# A nanobody against a rhodanese domain-containing protein

The target is a rhodanese domain-containing protein from a placental mammal (Boreoeutheria), possibly just one domain of it.

Target sequence: MAGEPTVSLPELRSLLASGRARLFDVRSREEAAAGTIPGALNIPVSELESALQMEPAAFKALYSAEKPKLEENLIFFCQIGKRGLQATQLAQRLGYKGYGLLAGRW

Starting nanobody (VHH): QVQLVESGGGLVQVGGSLRLSCVVSGSISDDSWMGWYRQAPGKRREMVADILIDLLIMYAGSVKGRFTISRDNAKKTSYLQMNNVKPEDTGVYYCRLLDDDDYWGQGTQVTVSS

In silico complex, binder last:
Amino acid sequence: MAGEPTVSLPELRSLLASGRARLFDVRSREEAAAGTIPGALNIPVSELESALQMEPAAFKALYSAEKPKLEENLIFFCQIGKRGLQATQLAQRLGYKGYGLLAGRW
Amino acid sequence: QVQLVESGGGLVQVGGSLRLSCVVSGSISDDSWMGWYRQAPGKRREMVADILIDLLIMYAGSVKGRFTISRDNAKKTSYLQMNNVKPEDTGVYYCRLLDDDDYWGQGTQVTVSS
């Protein structure tokens, strides 16, 4: 449902297989520099609202990746804290299909 | 109670291989992270590898291509295969389980010698 903070394992596999899923590491830059999931784009949760509201060209210039489209599924992860949940709720308020990966367990 | 028991640490020569194991006693969640972290003298503890289920894996850049993490959920075990080890891989290696709570093993020493 919209508002659900996490995606089940079968749903995750389906979303990744769809070719329309985008994975985001919403941890700090320091955490992501230490290692992240291949293919994930690091946008710290503190920047996410601004990032999703900027023009596509500005987004690409800043993050070296295409700005997500509204029809894409955005999957957000962190390891500790509620950053994945915050990102999911934020993206949904902006009209995106947002999902959390292991968000809010703490 | 959840306990993490590490094994496989020890002395290994530069360029050699070593396999670390971590067995979890107690219940674990399917959506848990199982990971390996290390700490060299005078440095912060750093992530080496972390795996969510058997699907999503993170590696530190310094070990990518040389180390492989895997997990066997039926045995509640994670493995760190360390190949082509370097002197900078020396340190105490800790197993981590992150689900509702954050659990750590006692650490096992890995020493890479010339």

The site on the target includes helix residues Leu9, Leu12 and Arg13, strand residues Leu23 and Phe77, and loops carrying Gly35 to Pro38, Cys78 to Ile80, Leu101, Leu102, Arg105 and Trp106. Numbering is sequential along each chain, without an antibody scheme.

All structures and binding effects here are model predictions, and experiments could disagree. Each mutant carries swaps in the nanobody and is compared with the parent, the best design so far.

## p.Leu56Val and p.Asp100Tyr

This mutant is expected to be a much weaker binder. The parent's Leu56 in CDR2 rests against target Leu12 and Ile37, while its Asp100 in CDR3 grazes target Arg105 and Trp106. Valine shortens a hydrophobic contact and tyrosine adds bulk, but no reliable complex emerges to show which matters.

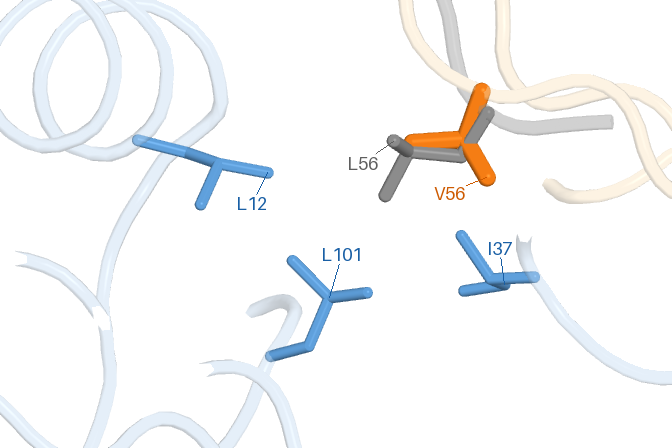
p.Leu56Val near Leu12, Ile37 and Leu101, with the old side chain gray, the new one orange and target residues blue. These views use one predicted model apiece and draw its polar contacts as dashes; the text counts only contacts that most of the models share.

## p.Met34Thr and p.Asp100Leu

By the score, the pair is far inferior, and its placement is uncertain. Nanobody Met34 in CDR1 has no lasting target contact, but this position usually faces the domain's core, so threonine might disturb the fold. Leucine removes a charge near target Arg105.

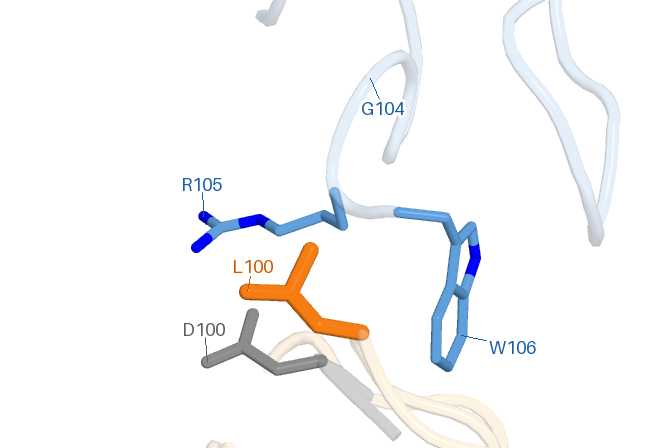
p.Asp100Leu, laid onto the parent's pose, near target Gly104, Arg105 and Trp106.

## p.Arg96Lys and p.Asp101Leu

A much weaker binder is expected, with no dependable pose. In the parent's CDR3, Arg96 only brushes target Ile80 and Asp101 makes no stable contact, so the contacts do not explain the loss.

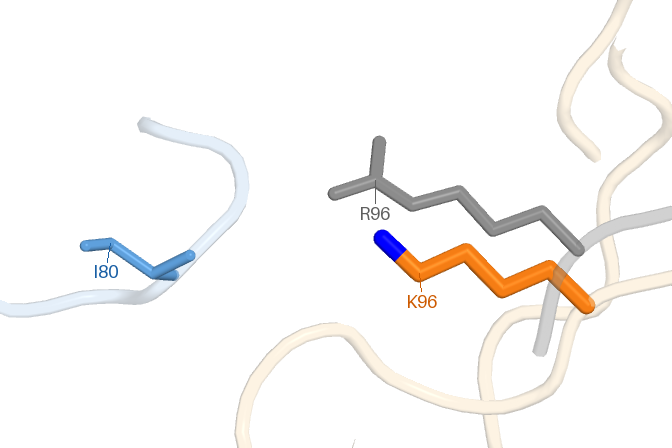
p.Arg96Lys beside target Ile80.

## p.Leu52Tyr, p.Leu98Gly and p.Asp102Glu

This mutant is expected to be a stronger binder and becomes the parent. Its Tyr52 in CDR2 keeps leucine's contacts with target Leu101 and Leu102 and also reaches Leu12, plausibly because a broad ring covers more of this hydrophobic patch.

In CDR3, Gly98 gives up packing against target Gln79, and Glu102 still just skims target Ile80. Nanobody Trp33 also leaves Gln79, but framework Tyr37 now hydrogen-bonds to that glutamine and CDR3 Arg96 to its backbone. Glycine may make room for this, though no swap can be credited alone.

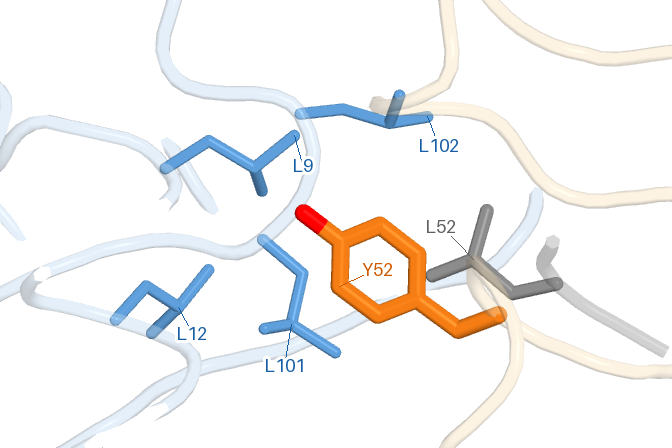
p.Leu52Tyr among target Leu9, Leu12, Leu101 and Leu102.

## p.Ser32Tyr and p.Glu102Asp

The result is far inferior by the score and cannot be placed reliably. The parent's Ser32 in CDR1 and Glu102 in CDR3 only graze target Leu102 and Ile80, respectively. Tyrosine may crowd CDR1, but such light contacts settle nothing.

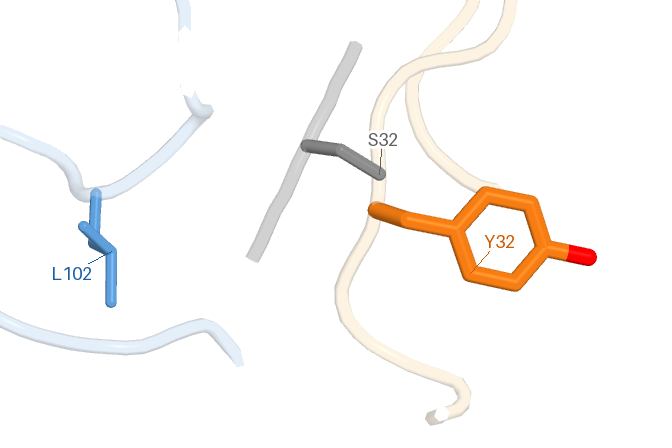
p.Ser32Tyr beside target Leu102.

## p.Leu56Gly, p.Tyr59Asp and p.Gly98Asp

Together these are expected to give a much weaker binder, without a trustworthy pose. The parent's Leu56 nestles against target Leu16, Leu23 and Ile37, where glycine would probably leave a cavity. The aspartates add charge where nanobody Tyr59 skims target Ala34 and Gly35, and nanobody Gly98 skims target Leu102.

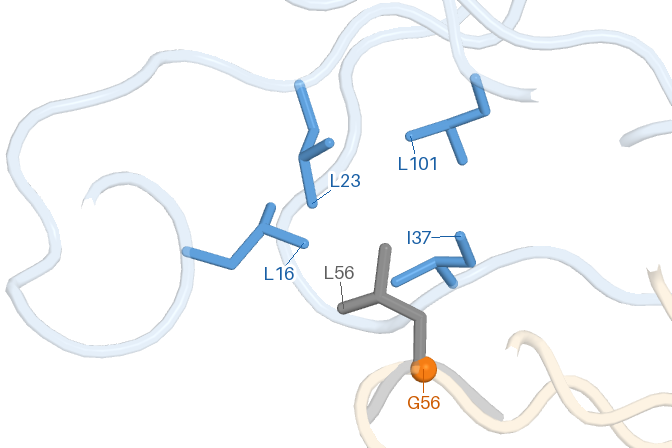
p.Leu56Gly, laid onto the parent's pose, near target Leu16, Leu23, Ile37 and Leu101.

## p.Tyr52Ile, p.Asp100Tyr and p.Glu102Asp

The score marks this mutant as far inferior. Its Ile52 holds target Leu101 but loses Leu12 and Leu102, and its Arg96 no longer bonds to the target's Gln79 backbone. In CDR3, Tyr100 gains packing against target Lys82, Arg105 and Trp106, and Asp102 against Ile80. Those additions apparently do not make up for the losses.

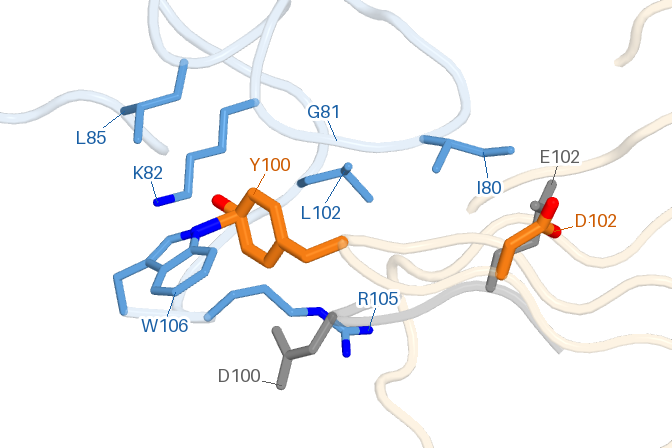
p.Asp100Tyr and p.Glu102Asp near target Ile80, Lys82, Arg105 and Trp106, with the parent laid onto the new pose.

## p.Asp50Ala and p.Arg96Lys

This pair is expected to make a much weaker binder. Alanine cannot form the hydrogen bond from CDR2 Asp50 to target Gln79. Nanobody Lys96 preserves arginine's bond to the Gln79 backbone and adds packing on target Ile80, making the loss of aspartate the likelier cause.

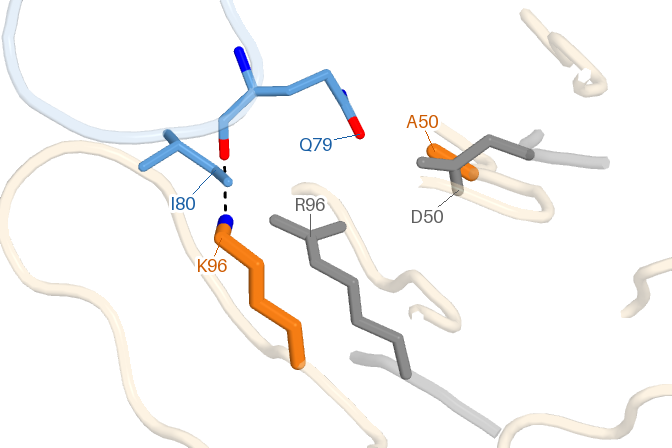
p.Arg96Lys and p.Asp50Ala near target Gln79 and Ile80.

## p.Asp54Glu and p.Asp100Gly

Superior by the score, this mutant is the new parent. Its Glu54 in CDR2 loses aspartate's salt bridge to target Arg13, while its Gly100 lightly touches target Ile80, Leu102, Arg105 and Trp106. Nanobody Trp33 regains target Gln79 and hydrogen-bonds to the Cys78 backbone. A more flexible CDR3 may let the interface settle, although the swaps are not tested separately.

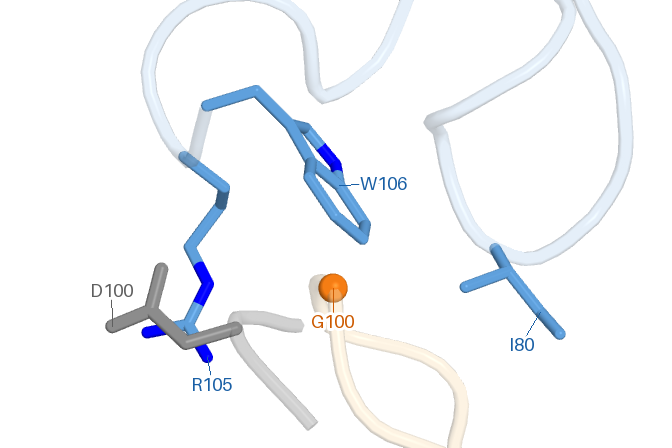
p.Asp100Gly near target Ile80, Arg105 and Trp106.

## p.Tyr52Leu and p.Asp99Asn

A weaker binder is expected here. Nanobody Leu52 retains only target Leu101 from tyrosine's three leucine partners. In CDR3, the parent's Asp99 has a salt bridge and a backbone hydrogen bond with target Arg105, which neutral asparagine only brushes. Either loss could contribute.

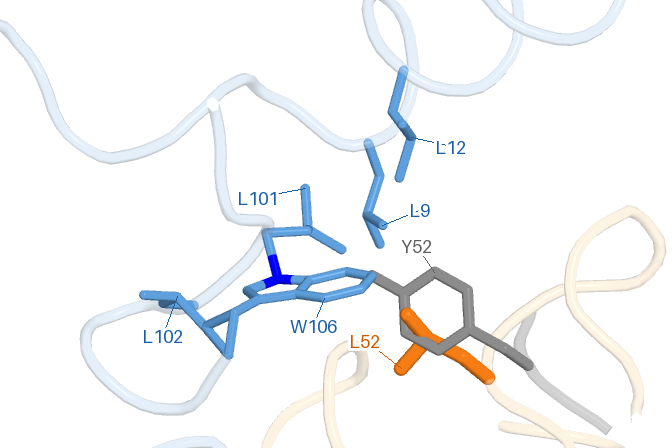
p.Tyr52Leu among target Leu9, Leu12, Leu101 and Leu102.

## p.Asp50Glu, p.Leu55Phe and p.Arg96Ile

The mutant is far inferior by the score, and no convincing complex forms. Both the parent's Asp50 and its Arg96 hydrogen-bond to target Gln79; glutamate may be too long for that geometry, and isoleucine's side chain cannot hydrogen-bond. Phenylalanine adds bulk where CDR2 Leu55 leans on target Arg13.

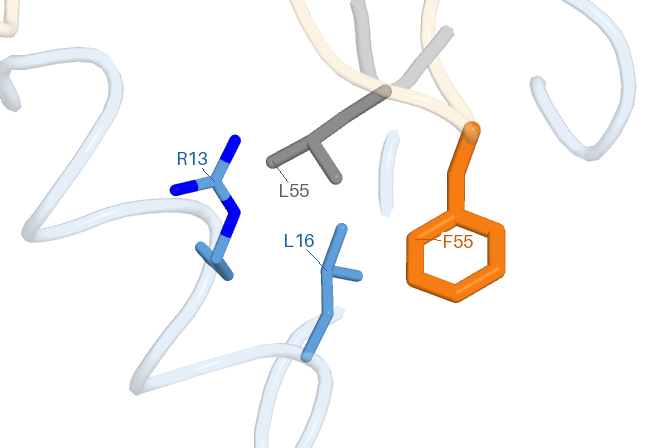
p.Leu55Phe near target Arg13 and Leu16.

## p.Leu55Ile and p.Ile57Met

The score is about level, and the parent stays. In CDR2, Ile55 keeps the contact with target Arg13 and adds Leu16, while Met57 grazes target Thr36, Ile37 and Pro38 just as isoleucine does. These conservative hydrophobic swaps appear tolerated.

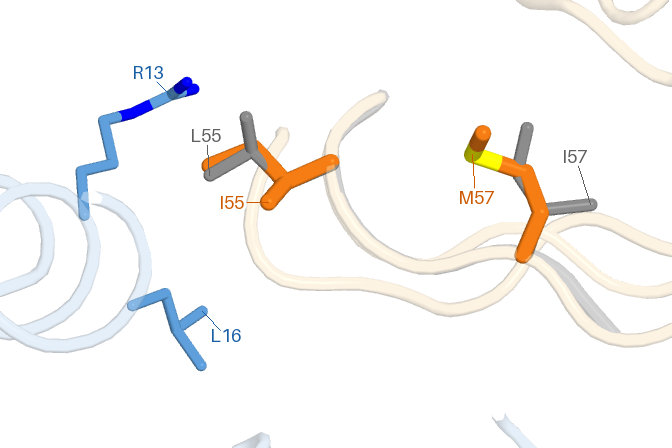
p.Leu55Ile and p.Ile57Met, with target Arg13 and Leu16.

## p.Trp33Gln and p.Tyr52Ile

This mutant is expected to be a much weaker binder. The parent's Trp33 in CDR1 covers target Ile37, Phe77 and Gln79 and bonds to the Cys78 backbone; glutamine packs only against target Gln79 and Leu102. Nanobody Ile52 again keeps just target Leu101. Removing both rings probably leaves much of the hydrophobic surface poorly covered.

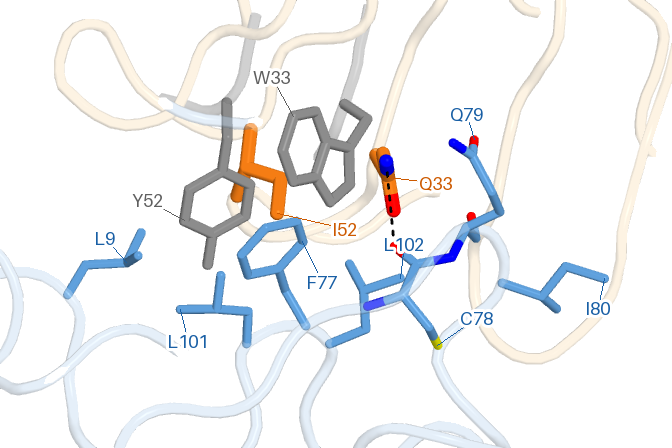
p.Trp33Gln and p.Tyr52Ile near target Phe77, Cys78, Gln79, Leu101 and Leu102.

## p.Leu55Glu and p.Asp99Arg

A stronger binder is expected, and this mutant takes over as parent. Its Glu55 turns a packing contact with target Arg13 into a salt bridge, restoring the charge pairing lost at position 54. Its Arg99 gives up aspartate's salt bridge with target Arg105, but hydrogen-bonds to that residue's backbone and lies against target Trp106, as suits arginine's flat, charged tip. Either swap, or both, may account for the gain.

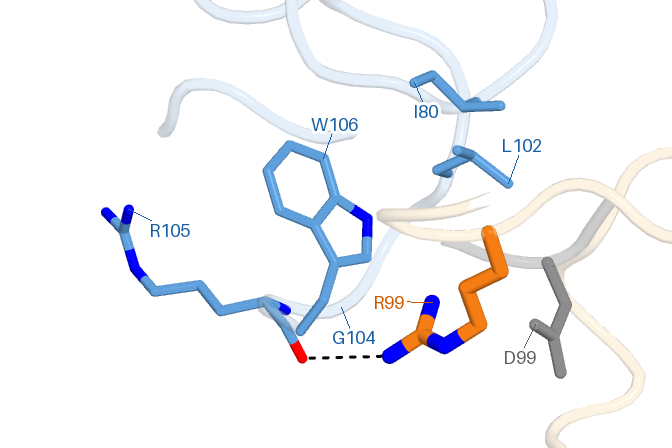
p.Asp99Arg near target Leu102, Arg105 and Trp106.

## p.Asp50Tyr and p.Arg99Trp

By the score this is far inferior, with no credible pose. Large rings replace nanobody Asp50, which bonds to target Gln79, and nanobody Arg99, which engages target Arg105 and Trp106. Crowding and lost hydrogen bonds are both plausible causes.

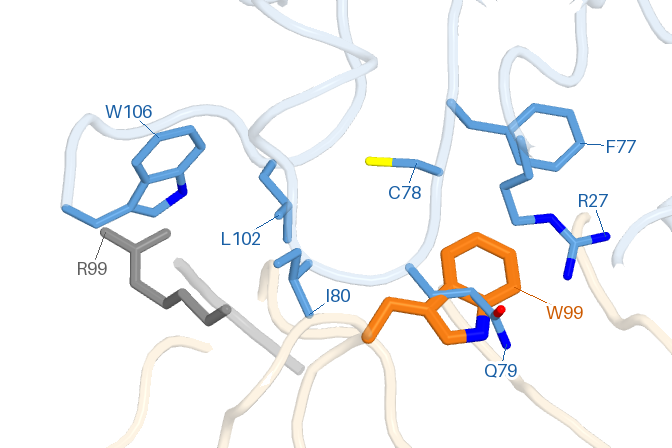
p.Arg99Trp, laid onto the parent's pose, near target Gln79, Ile80, Leu102 and Trp106.

## p.Tyr52Leu and p.Asp101Met

The pair is expected to yield a much weaker binder. Nanobody Leu52 loses target Leu12 and Leu102, while nanobody Met101, like aspartate, only skims target Ile80. CDR3 also loosens: its Arg99 releases target Arg105 and Trp106, and its Gly100 drops a backbone hydrogen bond to target Lys82.

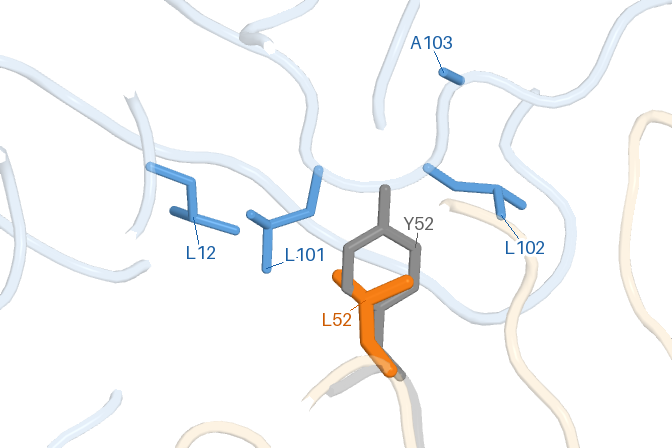
p.Tyr52Leu near target Leu12, Leu101 and Leu102.

## p.Ser32Val, p.Glu55Trp and p.Tyr59Thr

This combination is far inferior by the score. Nanobody Trp55 touches target Arg13 but cannot form glutamate's salt bridge, and nanobody Tyr52 and Ile53 both leave target Leu12, suggesting that CDR2 shifts. Its Val32 loses a faint contact with target Leu102, while its Thr59 keeps tyrosine's light contacts with target Ala34 to Thr36.

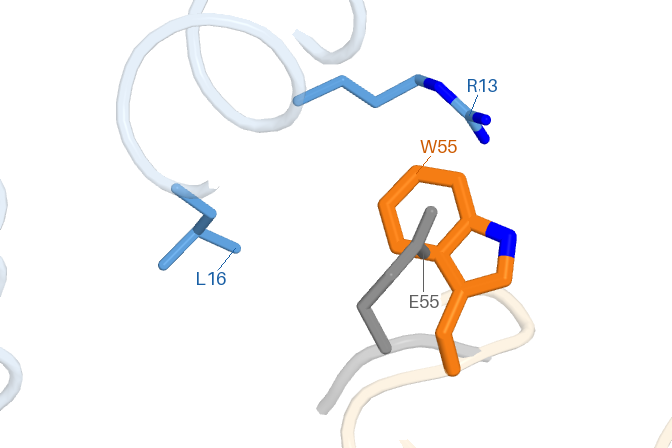
p.Glu55Trp beside target Arg13 and Leu16.

## p.Tyr52Phe and p.Gly100Ala

The mutant is expected to be a weaker binder. Its Phe52 keeps only target Leu101, hinting that tyrosine's hydroxyl helps seat the ring. Its Ala100 trades glycine's backbone bonds with target Ile80 and Lys82 for one with Gly81 and packs against target Trp106, while its Arg99 loses target Arg105 and Trp106. Even a methyl group may rearrange CDR3.

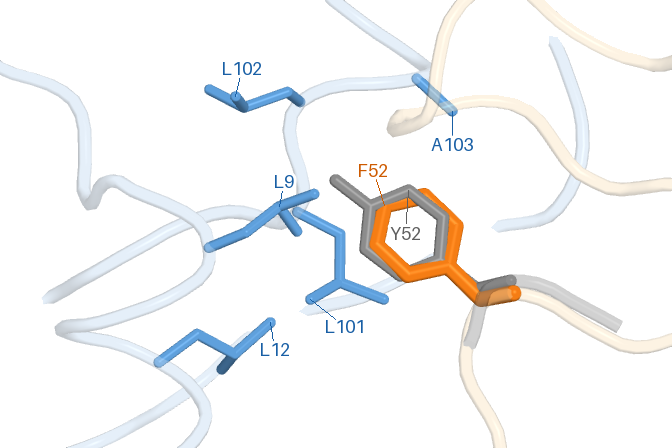
p.Tyr52Phe among target Leu9, Leu12, Leu101 and Leu102.

## p.Asp31Ile, p.Ile53Tyr and p.Leu56Met

Far inferior by the score, this mutant has no reliable placement. In the parent, CDR1 Asp31 meets target Leu102, CDR2 Ile53 meets target Leu12 and Arg13, and CDR2 Leu56 fits among target Leu12, Leu16, Leu23, Ile37 and Leu101. The new shapes may suit this snug region poorly, but their effects cannot be separated.

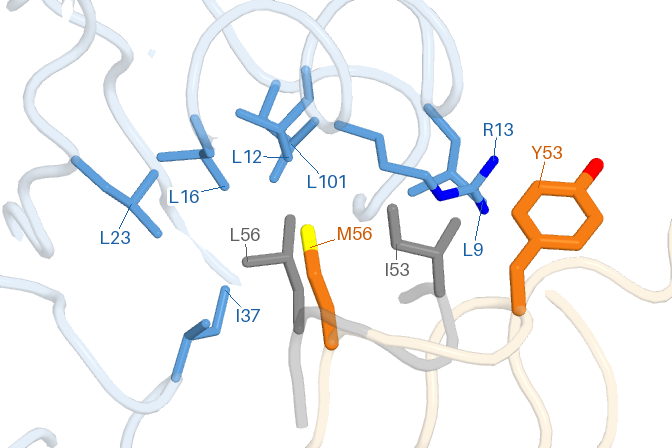
p.Leu56Met and p.Ile53Tyr near target Leu12, Arg13, Leu16, Leu23 and Ile37.

## The resulting design

The best design carries p.Leu52Tyr, p.Asp54Glu, p.Leu55Glu, p.Leu98Gly, p.Asp99Arg, p.Asp100Gly and p.Asp102Glu. It is expected to be a much stronger binder than the starting nanobody, and its interface is predicted with confidence.

Final sequence: QVQLVESGGGLVQVGGSLRLSCVVSGSISDDSWMGWYRQAPGKRREMVADIYIEELIMYAGSVKGRFTISRDNAKKTSYLQMNNVKPEDTGVYYCRLGRGDEYWGQGTQVTVSS

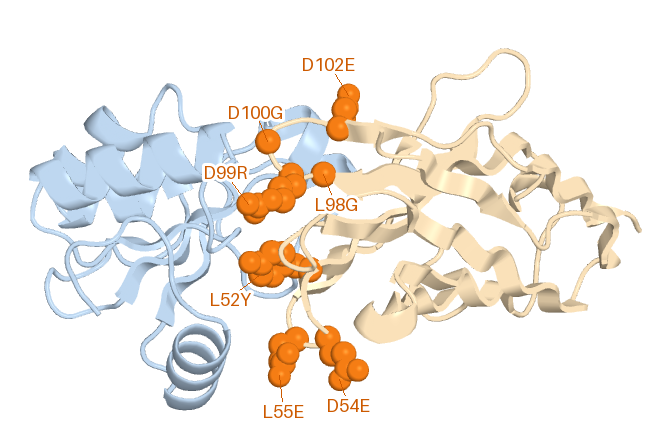
The final complex, with the target pale blue, the nanobody pale orange and side chains that differ from the start as orange spheres.

## What this target wants from a binder

The predictions favor close hydrophobic coverage. Nanobody Tyr52 spans target Leu12, Leu101 and Leu102, nanobody Leu56 fills the neighboring hydrophobic patch, and nanobody Trp33 and Met58 cover target Ile37, Phe77 and Gln79.

They also favor matched polar partners: nanobody Tyr37, Asp50 and Arg96 around target Gln79, an acid at position 55 facing target Arg13, and arginine at 99 against target Trp106 and the Arg105 backbone. Glycines at nanobody positions 98 and 100 appear to help CDR3 fit, with Gly100 bonding through its backbone to target Ile80 and Lys82.

The predictions disfavor replacing nanobody Trp33, Asp50, Tyr52 or Leu56, and placing aromatic rings at 55, 99 or 100. Since every mutant combines swaps, these preferences remain inferences.